Mutating a minibinder against a bacterial pyridoxamine 5'-phosphate oxidase family protein

The starting design is a 66-residue minibinder that lays two helices against its target, a pyridoxamine 5'-phosphate oxidase family protein from bacteria. All structures and outcomes here are computed, and none has been checked by experiment.

Target sequence: MNKKIKVIRDLSLVEKELSIAQGGIISVSLQKESFTQFATIFVYQNKNIFFYIDNEELLRTIKLDSPAKFTILSDKNVTKELIEKKNPLYRLFSIVVTGIVREAEEKKTIRDIAQSFIEKYSGKLLLPEKETQTKGKLLFLDSEELLAYDEIGS

Starting design: MSKVNSYLFYIRILAFIINYLQINGITISSEEIAYLIKEVIKNGVDANDDEELSKFLKKVIKELKK

Co-folded model of the target and the binder:
Amino acid sequence: MNKKIKVIRDLSLVEKELSIAQGGIISVSLQKESFTQFATIFVYQNKNIFFYIDNEELLRTIKLDSPAKFTILSDKNVTKELIEKKNPLYRLFSIVVTGIVREAEEKKTIRDIAQSFIEKYSGKLLLPEKETQTKGKLLFLDSEELLAYDEIGS
Amino acid sequence: MSKVNSYLFYIRILAFIINYLQINGITISSEEIAYLIKEVIKNGVDANDDEELSKFLKKVIKELKK
């Protein structure tokens, strides 16, 4: 098996992949010098990764303003058998976003991101403004670095 | 009734639906997800009550797949 990894520096390509990816894994620091990882839906906007958490224990224990990472994996295995006749068998595209986890508190930001969430996952949908409560919070990864990898295993 | 975070409420409904679909191995289109969101809102389901939301989604998805 020969493994080749190509680092992708084309930001527009990376942003395109982030806009279409359906989910990813967020890794965050917790209080008491531990960490956790979990899968989440997300929105990429203005270099930032936004995600929603409604688990009260997790919200209480996440260390805001600390380093975090977000990763997507895409199986671009259209190429497994059909594109590379003598080459093997997988192509793995990955993006790792590194930054600082923060809470989105501005009403305008929450509105804009909510519209982006709805559009990304359910298409254009006009939703009435409603007075309601929710226990969850919108967090975001304040991005410091985006690294993308195009890996081909042979 | 509070004016707190109506937009956050919609993110919660969406996130709950997607998690429900994943856990139950259900594949539906984005248009069908939009339908589920509209049904939750239309029927006044308490989207902060996980049990009520789950029961409602089970019912609507069963009808959708008939």

The binder's first helix sets Leu8, Leu11's precursor Ile11, Leu14 and Ile18 against a largely hydrophobic target surface that includes Ile41, Tyr52, Phe117, Ile118 and Tyr121. Binder Arg12 forms a salt bridge with target Asp54, while binder Ser6 and Tyr10 hydrogen-bond to the backbone of a long target loop. The second helix rests on target Ser122 and Leu125, and binder Asn48, in a loop, reaches target Gln133 and Thr134.

1. Q: What do p.Phe9Ala and p.Tyr10Ile, both in the first helix, do to the starting design?
A: They are predicted to impair binding and are dropped. Binder Ala9 still touches target Thr132. Binder Ile10 keeps target Leu127 and Pro128 and adds Ile118, but has no hydroxyl to bond to the Pro128 backbone. That loss, or the removal of either aromatic ring, could be responsible.

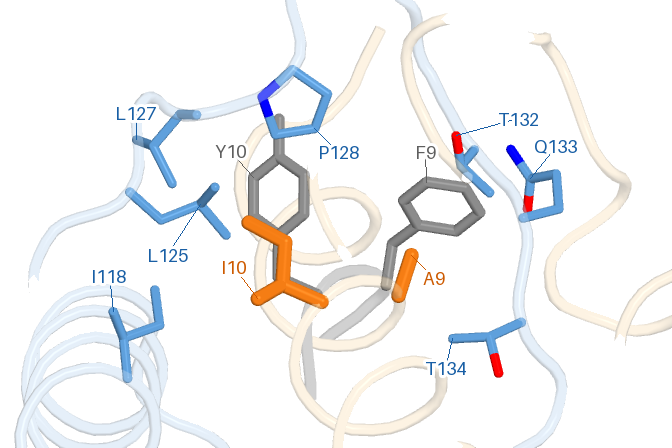
Binder p.Phe9Ala and p.Tyr10Ile, with old side chains gray, new ones orange, and target residues including Leu127, Pro128 and Thr132 blue. Throughout, dashed lines are the polar contacts of just the one model drawn; the text goes by what most predictions agree on, which may be fewer bonds.

2. Q: How does p.Ile37Val, in the second helix, fare?
A: The modelled interface deteriorates sharply, so isoleucine stays. Valine is one carbon smaller but still meets target Leu125. Farther away, target Ile41 loses binder Leu14 and gains binder Ala15. These modest changes do not readily explain so large an effect.

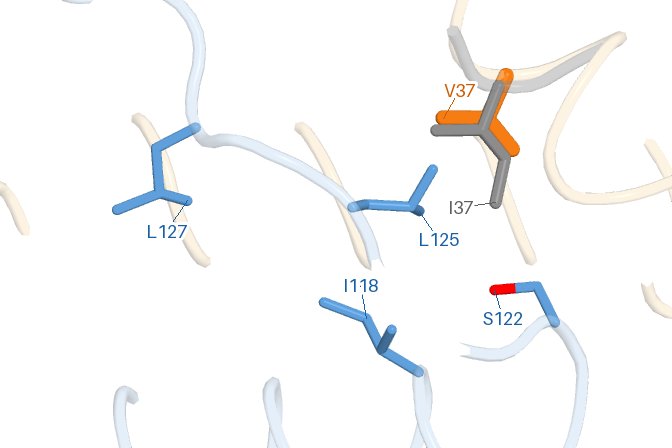
Binder p.Ile37Val beside target Ile118, Ser122, Leu125 and Leu127.

3. Q: What follows from p.Ser2Pro, in the binder's N-terminal loop?
A: Predicted affinity is higher, and this variant becomes the best design so far. Serine only grazes target Glu131 and Thr132, and proline makes no lasting contact. Elsewhere, binder Arg12 gains a hydrogen bond to target Tyr52, although binder Tyr7 and Asn48 lose theirs to target Glu129 and Thr134, respectively. Proline restricts the backbone, so it may act indirectly by shaping the approach to the first helix.

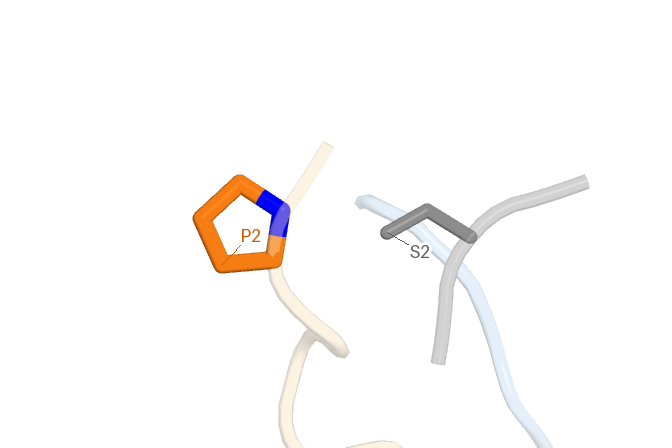
Binder p.Ser2Pro, with the old binder laid onto the new pose and no target residue near enough to draw.

4. Q: What happens with p.Leu14Ile, an exchange of isomers in the first helix?
A: The variant is a poorer predicted binder and is set aside. Leucine lies among target Ile41, Phe117, Ile118 and Tyr121, and isoleucine keeps all but Ile41. Branching closer to the backbone probably makes it less able to span this hydrophobic patch.

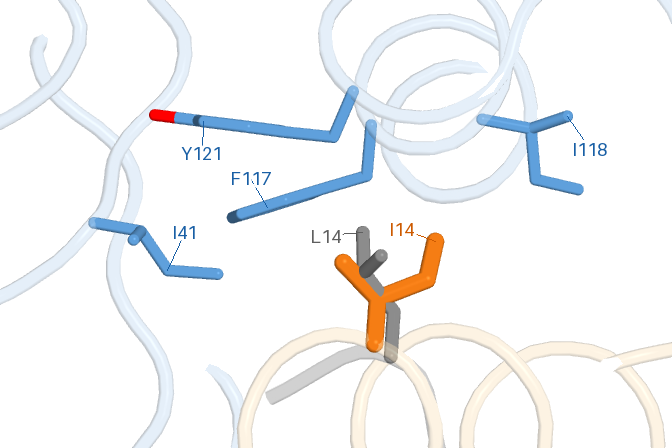
Binder p.Leu14Ile among target Ile41, Phe117, Ile118 and Tyr121.

5. Q: How does the loop mutation p.Asn48Tyr affect the complex?
A: It is predicted to destabilize the complex greatly, and asparagine remains. In the best design so far, binder Asn48 hydrogen-bonds to the backbone of target Gln133 and Lys135. Tyrosine still lies against target Thr134 and Lys135 and bonds to Thr134, but those backbone links disappear. A small amide seems better suited to this stretch of main chain than a bulky ring.

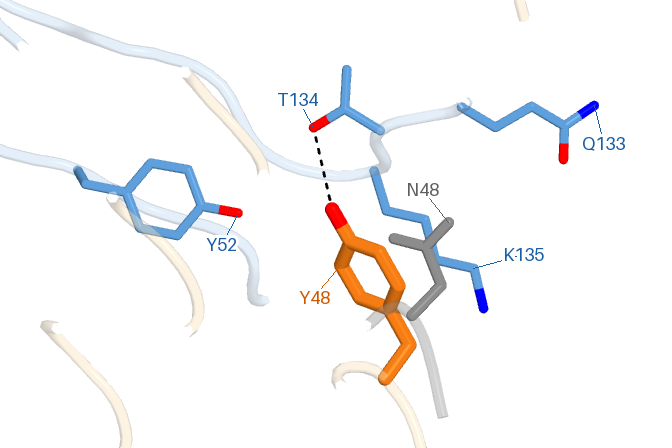
Binder p.Asn48Tyr near target Gln133, Thr134 and Lys135.

6. Q: What is the effect of p.Arg12Lys, in the first helix?
A: Predicted affinity is lower, so arginine is retained. Lysine preserves the salt bridge to target Asp54, but gives up the hydrogen bond to target Tyr52 and the packing against Thr134 and Lys135. Charge alone appears insufficient, perhaps because arginine's broad, flat guanidinium group offers more surface and more ways to bond.

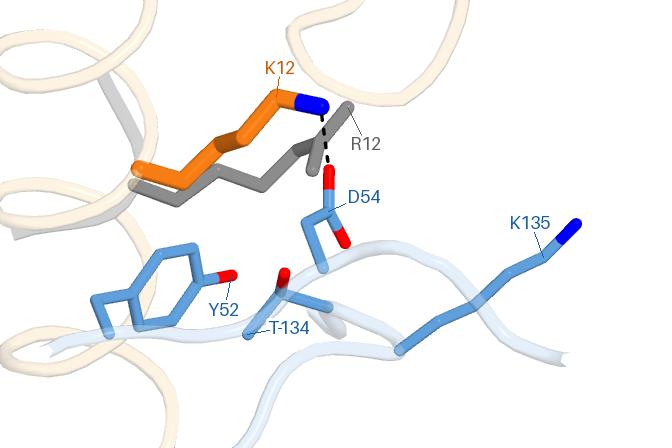
Binder p.Arg12Lys with target Tyr52, Asp54, Thr134 and Lys135.

7. Q: What does p.Ser30Lys do in the second helix?
A: The modelled interface improves, and the mutation joins Pro2 in the best design so far. Serine touches only target Ser122. Lysine keeps that contact, extends along target Tyr121 and hydrogen-bonds to the backbone of target Lys120. Its reach and charge plausibly suit the end of this target helix, where backbone carbonyls tend to be available.

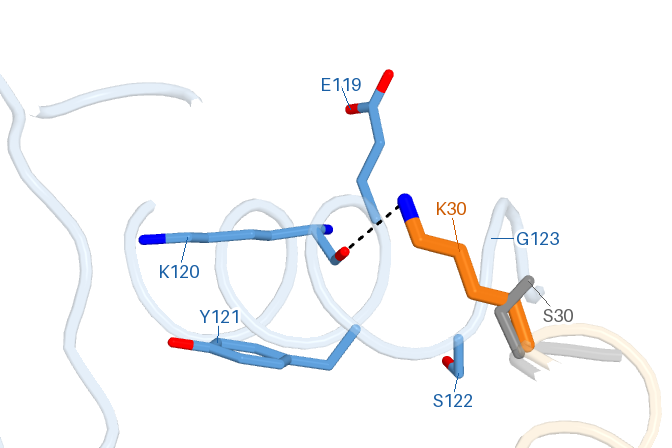
Binder p.Ser30Lys beside target Lys120, Tyr121 and Ser122.

8. Q: How do p.Ile11Leu, in the first helix, and p.Ile28Leu, in a loop, fare together?
A: They are predicted to stabilize the complex, and both are carried forward. Binder Leu11 keeps target Tyr52, Ala114 and Phe117 but leaves Leu138, while binder residue 28 has no persistent target contact in either form. The binder's Met1 and Val4 gain hydrogen bonds to target Gln133 and Thr132, and its Arg12 loses the bond to target Tyr52. A subtle repacking may be at work, but neither mutation can be credited alone.

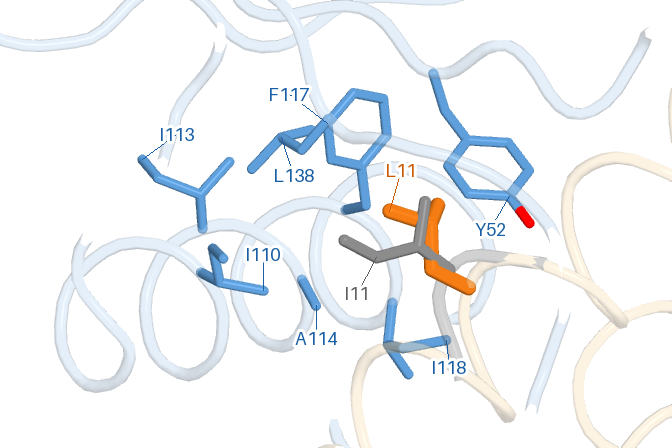
Binder p.Ile11Leu among target Tyr52, Ala114, Phe117 and Leu138.

9. Q: What results from pairing p.Ala34Gln, in the second helix, with p.Asn48Leu?
A: The variant is a much poorer predicted binder, and neither mutation is kept. Binder Gln34 adds hydrogen bonds to the backbone of target Ser122 and Lys124. Binder Leu48, with its nonpolar side chain, loses asparagine's whole network with target Gln133, Thr134 and Lys135. The earlier tyrosine result makes position 48 the likelier cause, though this variant cannot separate the mutations.

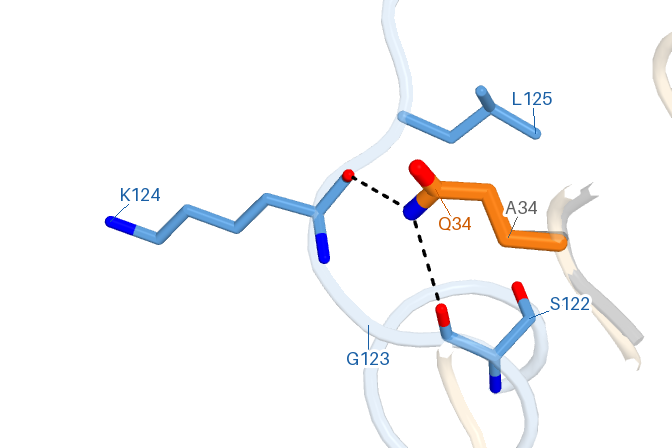
Binder p.Ala34Gln beside target Ser122, Gly123, Lys124 and Leu125.

10. Q: What does p.Ala15Gln change in the first helix?
A: Predicted affinity is about the same, and alanine stays. Glutamine keeps the contact with target Tyr52, bonds to its backbone and reaches target Ile41. The cost of ordering a flexible polar side chain and stripping away its water may offset these additions.

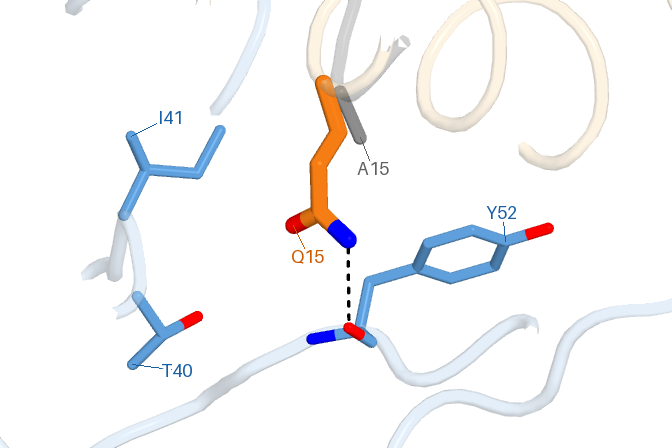
Binder p.Ala15Gln near target Thr40, Ile41 and Tyr52.

11. Q: How does the interface respond to p.Ala34Lys?
A: The modelled interface is essentially as good as before, and the mutation is not adopted. Like alanine, lysine touches target Ser122 and Leu125, and it adds Gly123 and a hydrogen bond to the Lys124 backbone. Again, extra contacts need not bring a net gain.

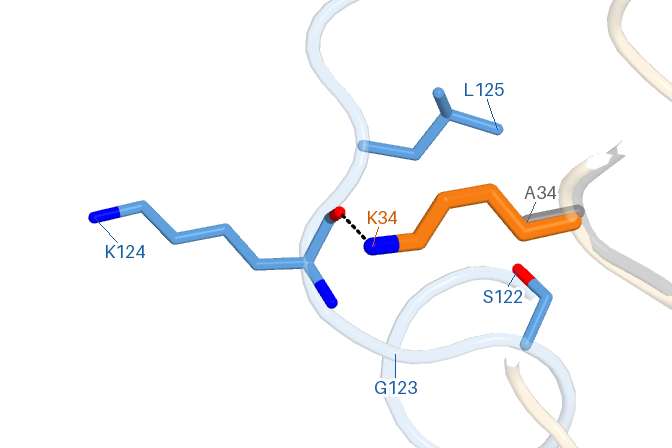
Binder p.Ala34Lys alongside target Ser122, Gly123, Lys124 and Leu125.

12. Q: What does p.Arg12Lys do now that the binder carries Leu11, Leu28 and Lys30?
A: It is predicted to impair binding severely and is discarded. Lysine still meets target Tyr52 and pairs with Asp54, but binder Met1 and Val4 lose their hydrogen bonds to the target loop. Arginine has no hydrogen bond to Tyr52 in this background, so that bond cannot be its whole advantage. Its shape may help seat the binder as a whole.

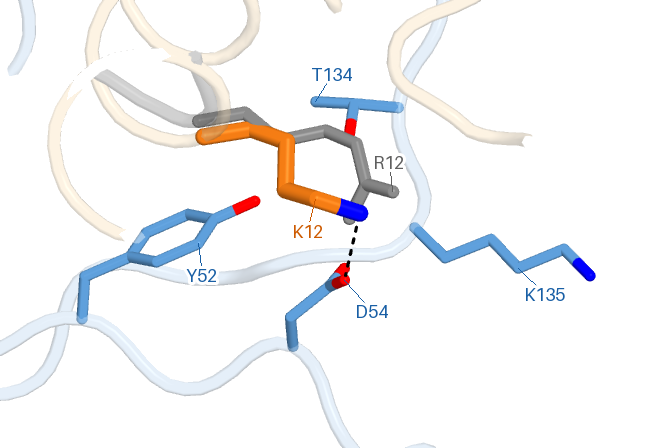
Binder p.Arg12Lys near target Tyr52, Asp54, Thr134 and Lys135.

13. Q: What happens when p.Arg12Lys and p.Ala34Lys come together?
A: The modelled interface deteriorates, leaving the best design so far unchanged. Binder Lys34 again bonds to the backbone of target Lys124, and binder Lys12 keeps the salt bridge to target Asp54. Since p.Ala34Lys alone makes little difference, the loss of arginine is the probable cause.

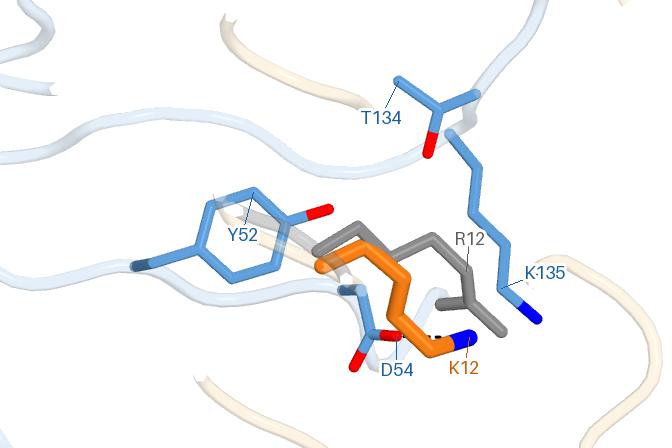
The p.Arg12Lys site of this variant, with target Tyr52, Asp54 and Lys135.

14. Q: And p.Arg12Lys with p.Lys38Gln, in the second helix?
A: This pair is predicted to destabilize the complex and is not kept. Binder Gln38 touches target Leu125 just as lysine does, and binder Lys12 still pairs with target Asp54. The binder shifts, however, bringing its Val4 to target Lys107 and Ile110 and breaking that residue's backbone bond to target Thr132. The result fits a preference for arginine, while the glutamine's own effect is unknown.

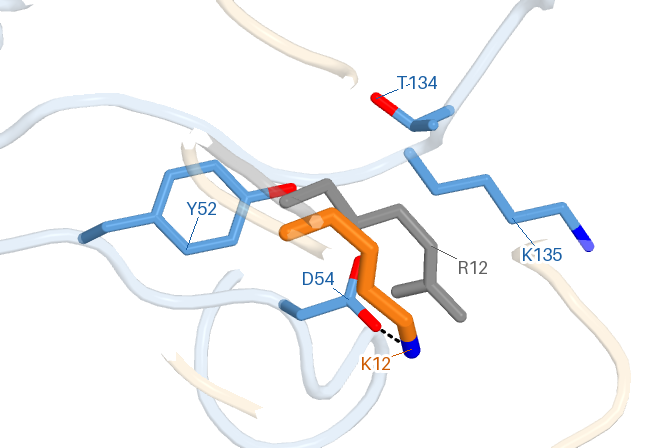
Binder p.Arg12Lys beside target Tyr52, Asp54 and Thr134.

15. Q: What comes of p.Asn19Met, in the first helix?
A: Predicted binding hardly changes, and asparagine remains. Neither side chain holds a contact with the target, which probably explains why trading a polar group for a hydrophobic one matters so little.

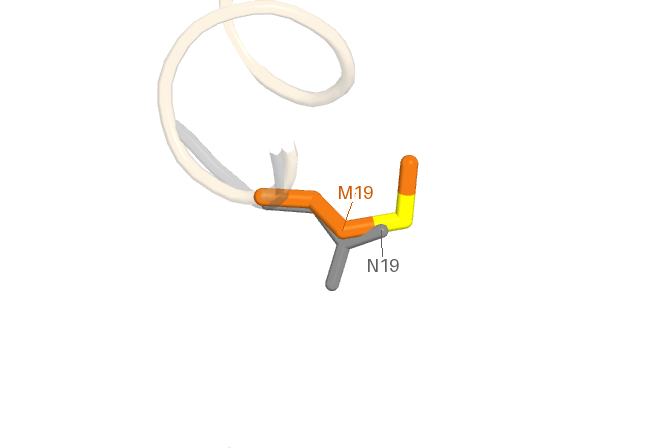
Binder p.Asn19Met, with no target residue near enough to draw.

16. Q: How does p.Lys3Met, in the N-terminal loop, fare?
A: The variant is about as good a predicted binder, so lysine stays. Methionine keeps the contact with target Glu131 and spreads to Thr132 and Gln133, while binder Asn5 loses its hydrogen bond to target Glu129. The gain and loss may cancel.

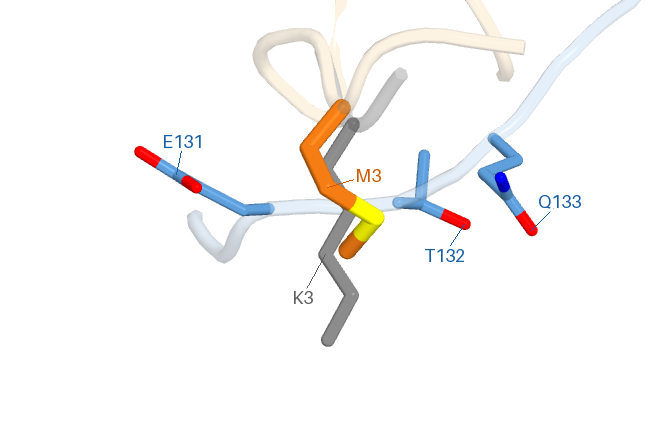
Binder p.Lys3Met near target Glu131, Thr132 and Gln133.

17. Q: What is the effect of p.Leu14Met?
A: Predicted affinity is far lower, and leucine is retained. Methionine, like isoleucine, keeps target Phe117, Ile118 and Tyr121 but misses target Ile41. Binder Tyr10 also parts from target Ile118. Both replacements are hydrophobic, which suggests that the site depends on leucine's particular forked shape.

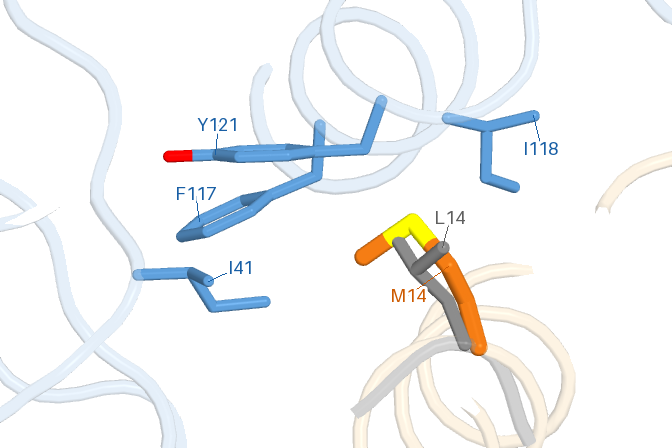
Binder p.Leu14Met among target Ile41, Phe117, Ile118 and Tyr121.

18. Q: What do p.Asn5Asp, in the N-terminal loop, and p.Ile37Val do together?
A: They are predicted to impair binding, and both are dropped. Binder Asn5 touches target Arg111 and hydrogen-bonds to Glu129, whereas aspartate holds neither, possibly because the glutamate repels it. Binder Val37 still meets target Leu125, but valine alone is unfavorable in the starting design, so either mutation could contribute.

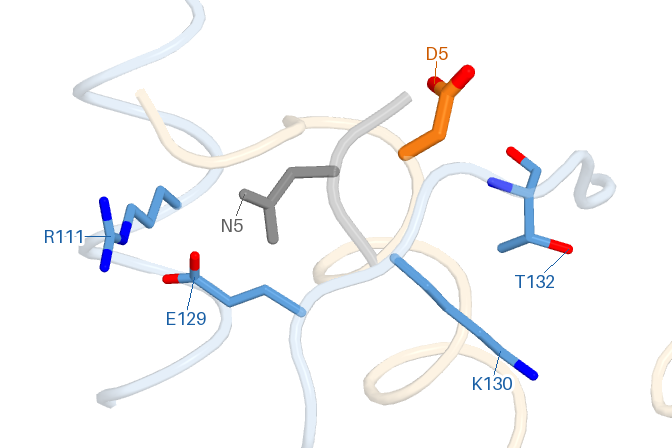
Binder p.Asn5Asp near target Arg111, Glu129, Lys130 and Thr132.

The best design overall is variant 8, carrying p.Ser2Pro, p.Ile11Leu, p.Ile28Leu and p.Ser30Lys. It is a far better predicted binder than the starting design, and its interface is modelled with confidence.

Final design: MPKVNSYLFYLRILAFIINYLQINGITLSKEEIAYLIKEVIKNGVDANDDEELSKFLKKVIKELKK

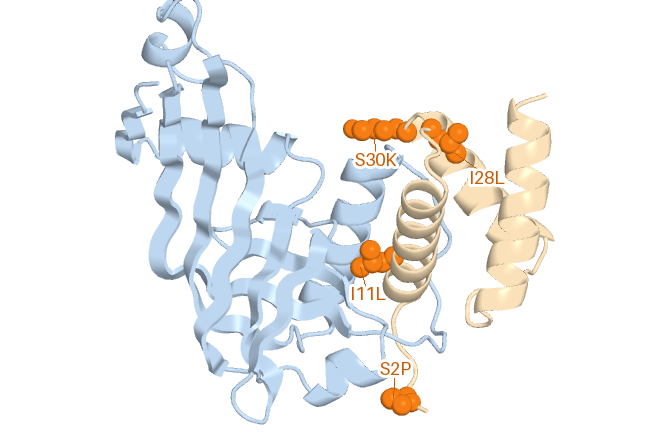
The final complex, with the target pale blue, the binder pale orange and side chains that differ from the start as orange spheres.

Against this target, the predictions favor a helix whose hydrophobic side chains closely fit the surface around target Ile41, Tyr52, Phe117, Ile118 and Tyr121. Binder position 14 does best with leucine, and position 12 with arginine facing target Asp54. Leucines at binder positions 11 and 28 are supported only as a pair.

Along the target's long loop, the predictions favor hydrogen-bonding side chains, most clearly binder Asn48 and, on evidence from paired mutations, Tyr10 and Asn5. They also favor binder Ile37 against target Leu125, binder Lys30 at the end of the target helix, and proline at binder position 2. The single mutations tried at binder positions 3, 15, 19 and 34 make little difference. The changes to avoid are tyrosine, and probably leucine, in place of Asn48, and the seemingly conservative swaps to Lys12, Ile14, Met14 or Val37, each of which lowers predicted affinity.